# Side-chain swaps in a minibinder against Ribonuclease D

The starting design was a 64-residue minibinder that lay with its second helix against Acinetobacter Ribonuclease D, an enzyme that processes tRNA. All structures and binding outcomes here were computed, not measured.

Target sequence: MHLLYQDIGNYRHSRRQLMQLQQLAVWREQMVKALNTPRSFILKNSSMIDLVEKNPKNAFQLSGVKDIRQNVVREHGKTILDLVKFLPEQADWPLRMARPIRHSSKDVGEKIDHLIQNVVNETSIPKEVLMRKKWMNALHQHVVFHNDEQDLPDYLLGWRYDLLTQPLIQLLRRDESYLSTQMKVMD

Starting binder sequence: SEEEIMQDAERVFDDFLNGKLDSYWGFDEDELWEALEWLVKQGKSREEIAQILADEIYNYLQSQ

Folding the sequences together gives this model.
Amino acid sequence: MHLLYQDIGNYRHSRRQLMQLQQLAVWREQMVKALNTPRSFILKNSSMIDLVEKNPKNAFQLSGVKDIRQNVVREHGKTILDLVKFLPEQADWPLRMARPIRHSSKDVGEKIDHLIQNVVNETSIPKEVLMRKKWMNALHQHVVFHNDEQDLPDYLLGWRYDLLTQPLIQLLRRDESYLSTQMKVMD
Amino acid sequence: SEEEIMQDAERVFDDFLNGKLDSYWGFDEDELWEALEWLVKQGKSREEIAQILADEIYNYLQSQ
């Protein structure tokens, strides 16, 4: 399954809005190839979020979306409006997204910090380049939900994988019970 | 001015190289970081990236 919407939406978005984000994100990737341009320069994530929340019906409403480039409205507005209007059957819409899992236990967190610092020392790469809070949350969710590693952010699957991603996952597995307590089961 | 916009673009690329990138011009820091990394991976020079960023700043200012 192609899961592009997970990089954009959050736990507050409805299944309809997540389906709209997915269709817009797929279109944006096609434009990356067609225009040889970074995805956020075509349509920012914040603009895509505002778009699905406003649910515009025409080009005038679309032009009012936060930070949307006006040449995108002129050249692609009809396509964008169709992508938010025409959705597949509701049964095929994504499930709601889980809440963030923000914290490891103190003990495991200290080992994580030590591991990251060792990578900094070995490589001279700054800590801020090696890891982001968003990526750490993805690792927490990976451990709690037993997701496929291929669903992790691409930044964790490249040059960081052997240095950082794989050993972090092994440490975080020791913390699965603690991480799981941060997920409130909604009945 | 064009000169001020180009100076801002160069500063942002330097912040990216130093791992100190923050949010700018409606991008969050992850989005801008991802875009700059992608441009570097495409083989763009510092000057090419700075010009591309300057165009994005201009487009953002036009939307304000």

Along the binder's helix 2, Ala35, Trp38 and Leu39 gathered around target Pro38, while Trp33, Glu34 and Glu37 rested on target Tyr155. Binder Glu29 and Glu34 formed salt bridges with target Arg132 and Arg39, respectively. From the preceding loop, binder Phe27 reached target Phe41, as did Ile52 and Glu56 from helix 3. Each variant was built on the baseline, meaning the best design so far, and compared with it.

## D30E

Binder Asp30, in helix 2, only grazed target Arg132 and Lys134. The swap to glutamate kept the charge and added a methylene. The predicted verdict was roughly neutral for binding.

Glu30 brushed Lys134 alone, so the extra reach apparently found no firm partner. The starting design remained the baseline.

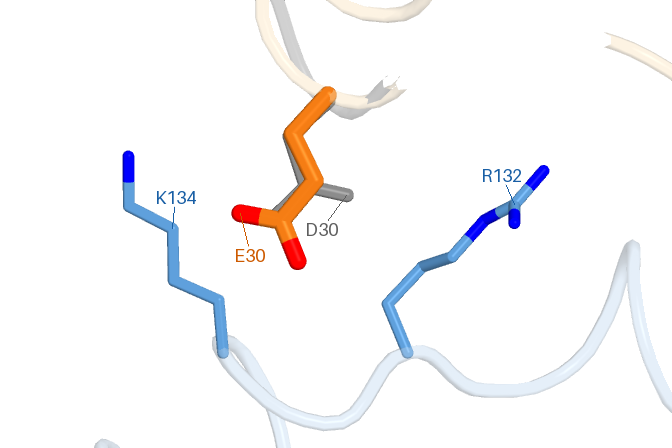
D30E beside target Arg132 and Lys134, with the old side chain in gray, the new one in orange and target residues in blue. In every panel, a dashed line is a polar contact in that particular model; some don't hold up in repeat predictions, and the text doesn't count them.

## E31N

Binder Glu31, in helix 2, lay against target Ser40, Lys44 and Asn45 and hydrogen-bonded to the Asn45 backbone. With E31N in place, predicted binding fell sharply.

No reliable bound structure emerged. Asparagine is shorter and uncharged, so it probably could not preserve the backbone hydrogen bond or complement the nearby lysine. Glu31 stayed.

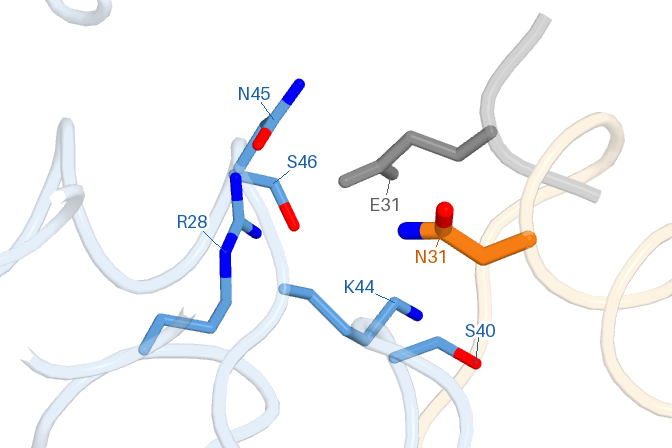
E31N with target Arg28, Ser40, Lys44, Asn45 and Ser46.

## E31K + E37D

This variant reversed the charge of binder Glu31, the partner of target Asn45, and shortened binder Glu37, which rested on target Tyr155 farther along helix 2. With both swaps, the binder was predicted to grip the target far worse.

Its placement was too uncertain to read contacts from. A lysine beside target Lys44 could be repelled and cannot accept a hydrogen bond, which would fit the E31N result, but E37D may also have contributed. Neither was kept.

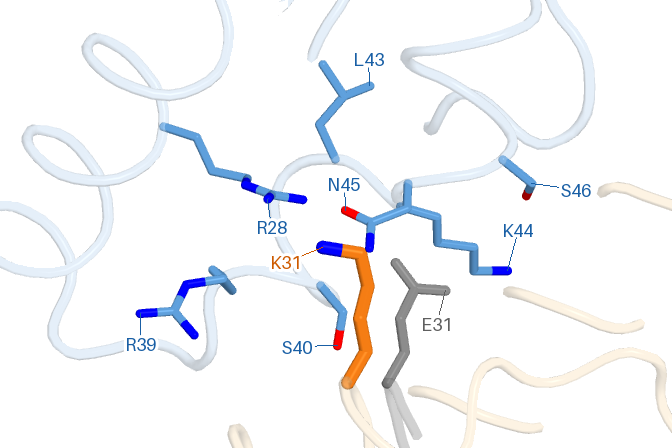
E31K laid onto the earlier design's pose, with target Arg28, Arg39, Ser40, Leu43, Lys44, Asn45 and Ser46.

## L21D

Binder Leu21 sat in the loop before helix 2 and had no lasting contact with the target. Versus the baseline, L21D was predicted to bind far worse.

The variant had no dependable pose, and interface contacts did not explain the loss. The leucine may have supported the binder's own fold in a way that a charged aspartate could not. The swap was dropped.

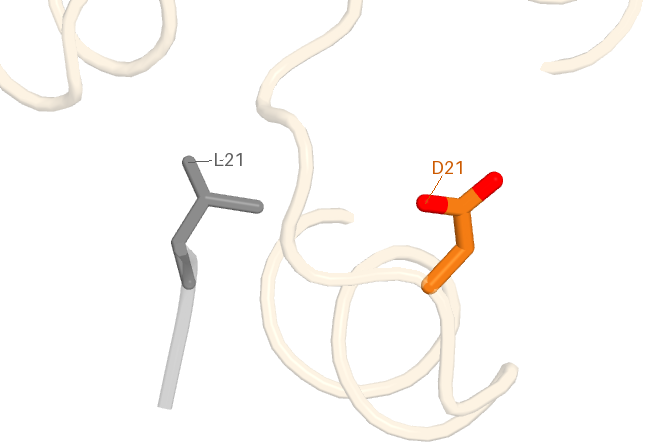
L21D laid onto the earlier design's pose, with no target residue near enough to draw.

## N59Y

Binder Asn59, in helix 3, lightly touched target Arg69 and was swapped for tyrosine. The computed verdict was about neutral for binding.

Tyr59 settled against Arg69, as aromatic rings often do with arginine. The added contact seemed to bring little net benefit, and the baseline did not change.

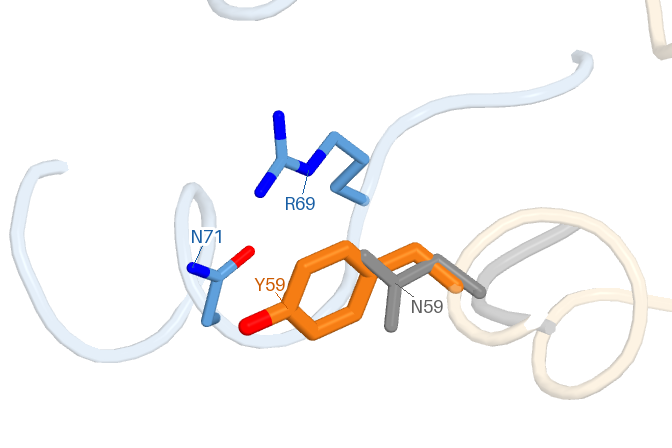
N59Y near target Arg69 and Asn71.

## V12I + K41E

Neither binder Val12, in helix 1, nor binder Lys41, in helix 2, touched the target consistently. With V12I + K41E in place, predicted binding rose.

Ile12 still made no steady contact, and Glu41 only skimmed target Trp159, so direct contacts explained little. Isoleucine might have filled the binder's core better, or glutamate might have suited this arginine-rich target surface. Neither swap was tried alone, and both entered the new baseline.

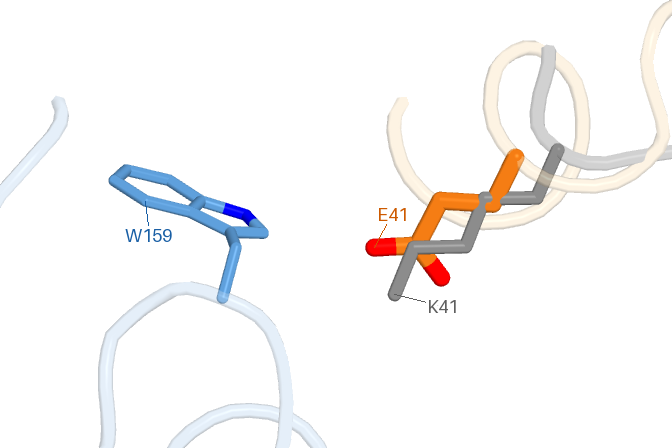
K41E beside target Trp159.

## E34K + L39A

In the new baseline, binder Glu34 still lay on target Tyr155 but sat near the like charge of target Asp7. Binder Leu39, also in helix 2, touched target Pro38. With E34K + L39A, the binder's modelled grip was much worse.

No trustworthy pose was found. Lysine might have been expected to suit Asp7, but target Arg39 was also nearby, and alanine removed most of a side chain that had covered Pro38. Either swap could have been responsible, and both were discarded.

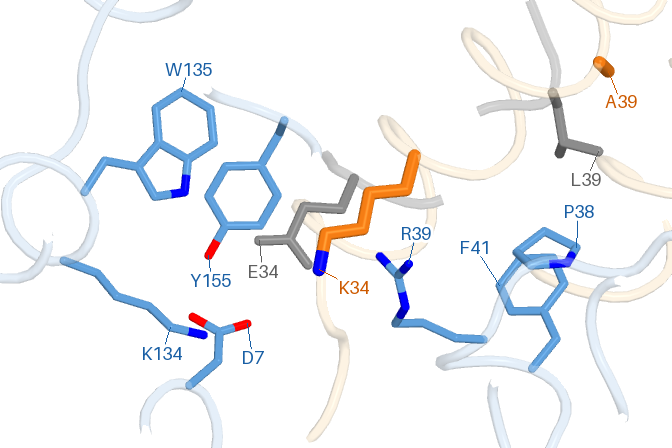
E34K + L39A laid onto the earlier design's pose, with target Asp7, Pro38, Arg39, Phe41, Lys134, Trp135 and Tyr155.

## E34Y + W38Y

Tyrosine replaced both binder Glu34, on target Tyr155, and binder Trp38, which spread from helix 2 across target Val32, Asn36, Thr37 and Pro38. Versus the baseline, the pair bound far worse in the prediction.

Tyr34 contacted target Trp135, Tyr155 and Arg160 and hydrogen-bonded to that arginine, while Tyr38 kept the tryptophan's partners. These contacts did not account for the drop. The smaller ring at 38 may have covered its patch less well, or the bulky ring at 34 may have shifted the helix. The baseline stood.

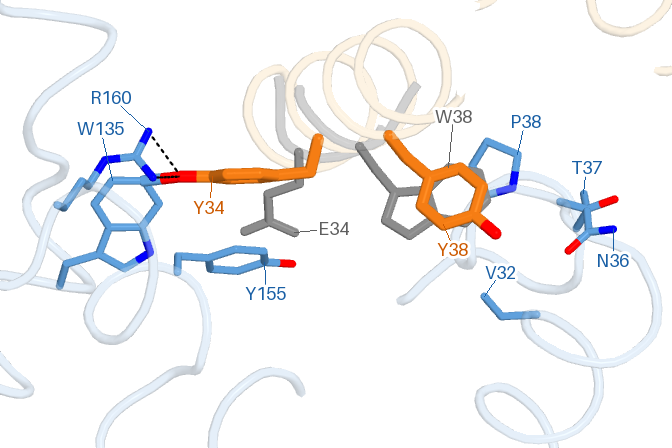
E34Y + W38Y among target Val32, Asn36, Thr37, Pro38, Trp135, Tyr155 and Arg160.

## A35Y

Binder Ala35 pointed its methyl group from helix 2 toward target Pro38 and Phe41. The swap to tyrosine was predicted to be strongly destabilizing for binding.

The binder could no longer be placed with confidence. The helix probably approached the target too closely here to leave room for a ring, and Ala35 was retained.

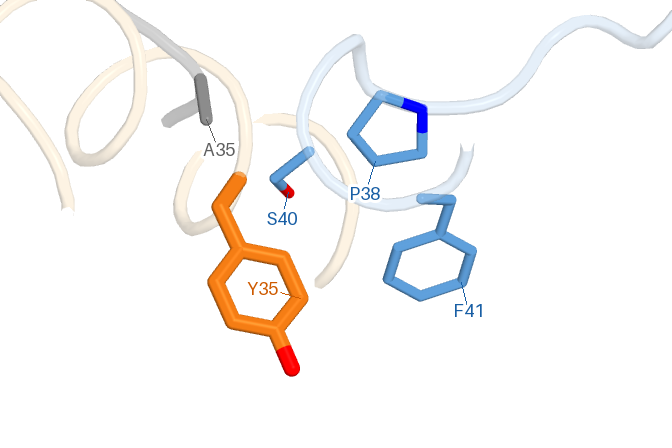
A35Y with target Pro38, Ser40 and Phe41.

## G19I + E29D

Binder Gly19, in the loop after helix 1, brushed target Glu128 and Val129. Binder Glu29, in helix 2, lay along target Arg132 and formed a salt bridge with it. With G19I + E29D in place, computed binding fell steeply.

The complex was too uncertain to assign new contacts. Branched isoleucine may have strained a turn that glycine allowed, and the shorter aspartate may have fallen short of Arg132. The effects could not be separated, and neither swap advanced.

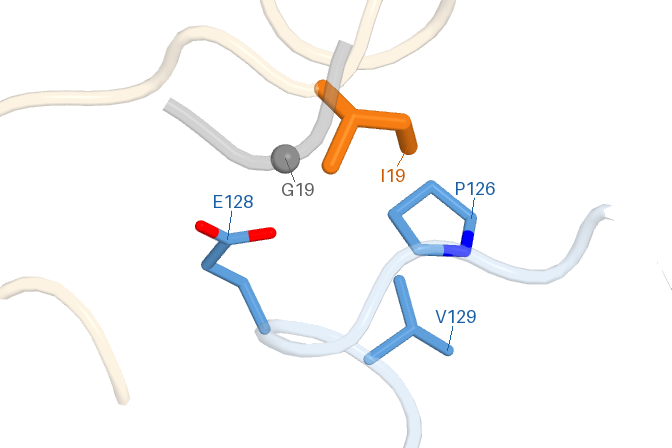
G19I near target Pro126, Glu128 and Val129.

## E29D + W38I

Binder Glu29, the partner of target Arg132, was shortened again, while isoleucine replaced binder Trp38 over target Val32 and the Asn36 to Pro38 loop. With these swaps, the binder was expected to grip the target far worse.

No convincing pose resulted. Isoleucine lacks the broad face of an indole and probably left that patch poorly covered. Both variants that lost Trp38 fared badly, but so did both that carried E29D, so the cause remained open. The pair was set aside.

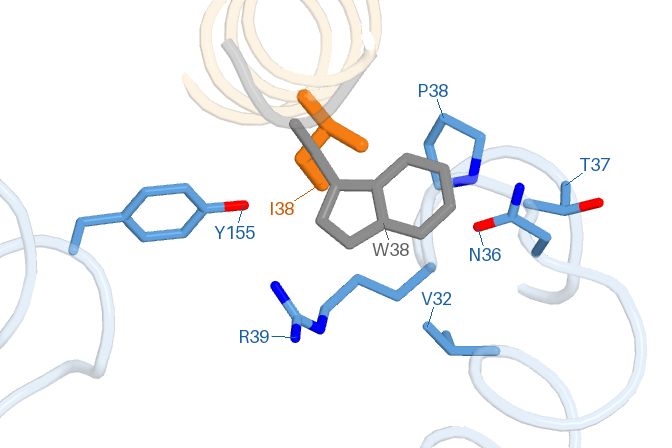
W38I with target Val32, Asn36, Thr37, Pro38, Arg39 and Tyr155.

## E34I

Binder Glu34, against target Tyr155 and near target Asp7, was now changed on its own. Versus the baseline, E34I was predicted to bind better.

Ile34 nestled against target Trp135 and Tyr155. Elsewhere, binder Glu31 gained a hydrogen bond to target Asn45 and lost its packing against Lys44, and binder Leu32 met target Phe41. A compact hydrophobic side chain likely suited the aromatic pair while removing the repulsion from Asp7. Tyrosine had reached the same rings, but with more bulk and alongside W38Y. E34I joined the baseline.

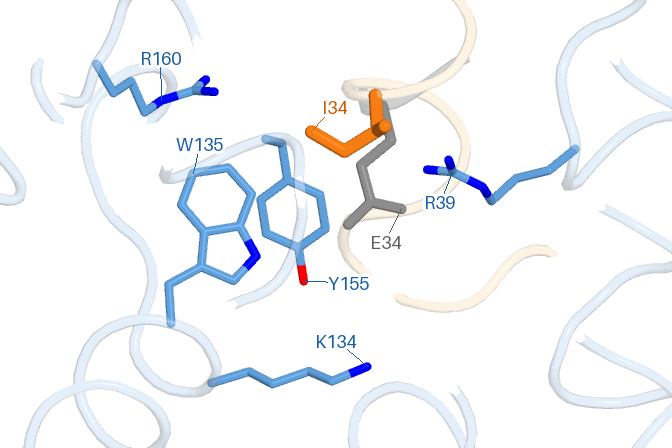
E34I among target Arg39, Lys134, Trp135, Tyr155 and Arg160.

## W33Y

Binder Trp33, in helix 2, had started on target Trp135 and Tyr155 but in this baseline rested on Val129. For the swap to tyrosine, the predicted verdict was stabilizing for binding.

Tyr33 kept Val129 and also lay against target Arg132, although binder Leu32 lost its contact with target Phe41. The smaller ring may have fitted more easily beside the arginine while still covering the valine. W33Y was carried forward.

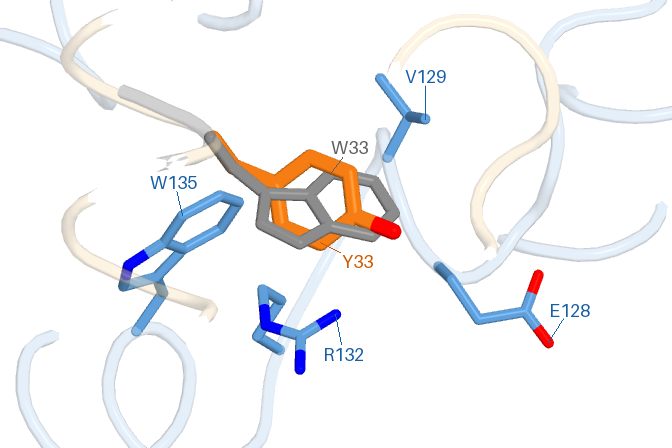
W33Y with target Glu128, Val129, Arg132 and Trp135.

## D30P

By this stage binder Asp30 lay against target Arg132 and formed a salt bridge with it. With D30P in place, modelled binding fell a long way.

The variant had no well-defined position on the target. Proline removed the charge and constrained the backbone early in helix 2, and either could have mattered. The tolerated D30E had done neither, though on an earlier baseline. Asp30 stayed.

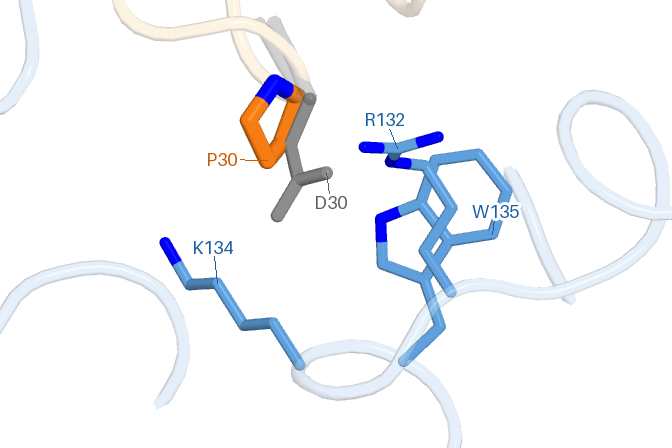
D30P laid onto the earlier design's pose, with target Arg132, Lys134 and Trp135.

## E56N

Binder Glu56, in helix 3, leaned on target Phe41 and formed a salt bridge with target Arg69. With E56N, the predicted grip on the target was far weaker.

No reliable arrangement of the two chains emerged. Glutamate probably served twice here, with its methylenes against the ring and its carboxylate toward the arginine, and the shorter, neutral asparagine suited neither role. The swap was not kept.

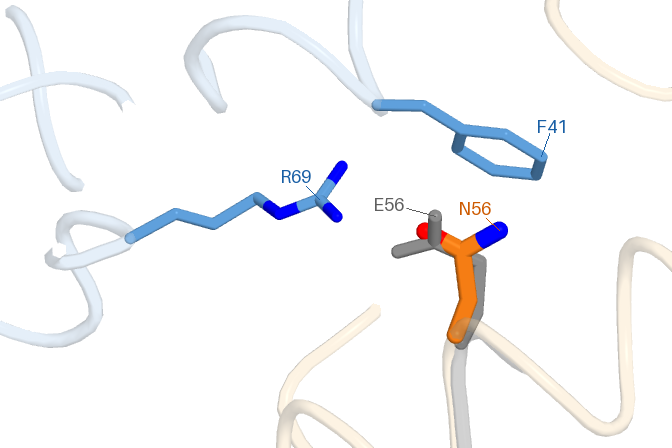
E56N laid onto the earlier design's pose, with target Phe41 and Arg69.

## I34D + A35P

In the middle of helix 2, binder Ile34 touched target Trp135 and Tyr155, and binder Ala35 faced target Pro38 and Phe41. Versus the baseline, I34D + A35P was computed to bind much worse.

The bound structure was again uncertain. Aspartate returned a negative charge to the aromatic patch, and proline, which lacks a backbone amide hydrogen, likely distorted the helix. Their separate shares were unknown, and the baseline was unchanged.

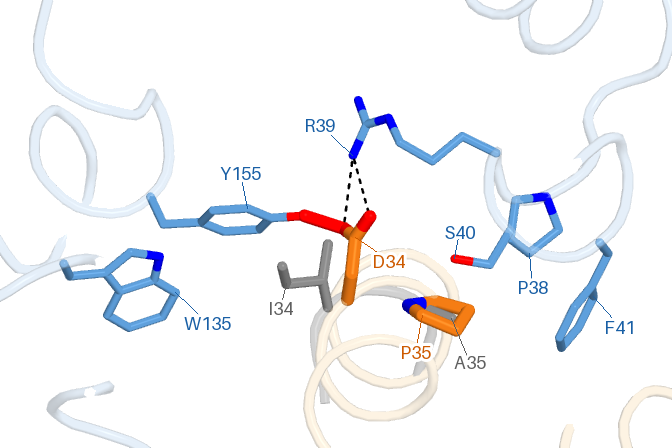
I34D + A35P with target Pro38, Arg39, Ser40, Phe41, Trp135 and Tyr155.

## V12I + W33Y + E34I + K41E

The best design overall carried these four swaps. It was predicted to bind far better than the starting design, and its interface was modelled with confidence.

Final binder sequence: SEEEIMQDAERIFDDFLNGKLDSYWGFDEDELYIALEWLVEQGKSREEIAQILADEIYNYLQSQ

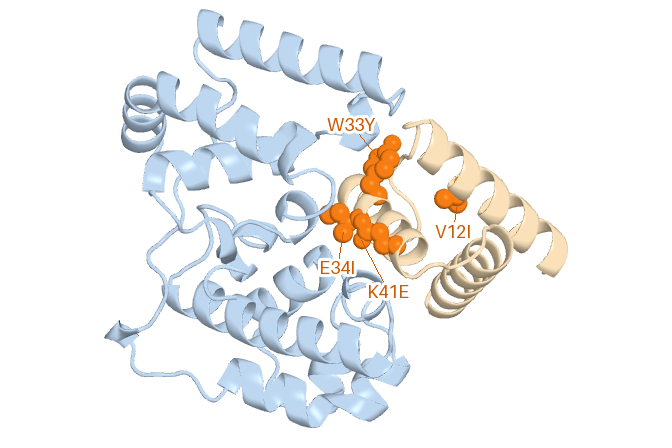
The whole final complex, with the target in pale blue, the binder in pale orange and side chains that differ from the start as orange spheres.

## What this target wants from a binder

The predictions favored a helix with a nonpolar center. Around target Pro38, that meant a small residue at binder position 35, with broad Trp38 and aliphatic Leu39 alongside, although the last two were only changed in pairs. Compact, hydrophobic Ile34 suited target Trp135 and Tyr155, and tyrosine was preferred to tryptophan at binder position 33, against target Val129 and Arg132. Binder Phe27 and Ile52 covered target Phe41 but were never varied.

Around that center, the predictions favored acidic side chains with defined partners. The clearest cases were binder Glu31 at the target's Asn45 backbone and binder Glu56 at target Arg69. Binder Glu29 and Asp30 shared target Arg132, and binder Glu37 ended against target Trp159, paired with Arg160. Binder Ile12 and Glu41 were favored together, for reasons the contacts left unclear.

The predictions argued against bulk at binder position 35, trading Glu31 or Glu56 for a short neutral residue, and proline in helix 2. They also cautioned against treating positions away from the interface as free to change, since L21D alone caused a large loss of predicted binding.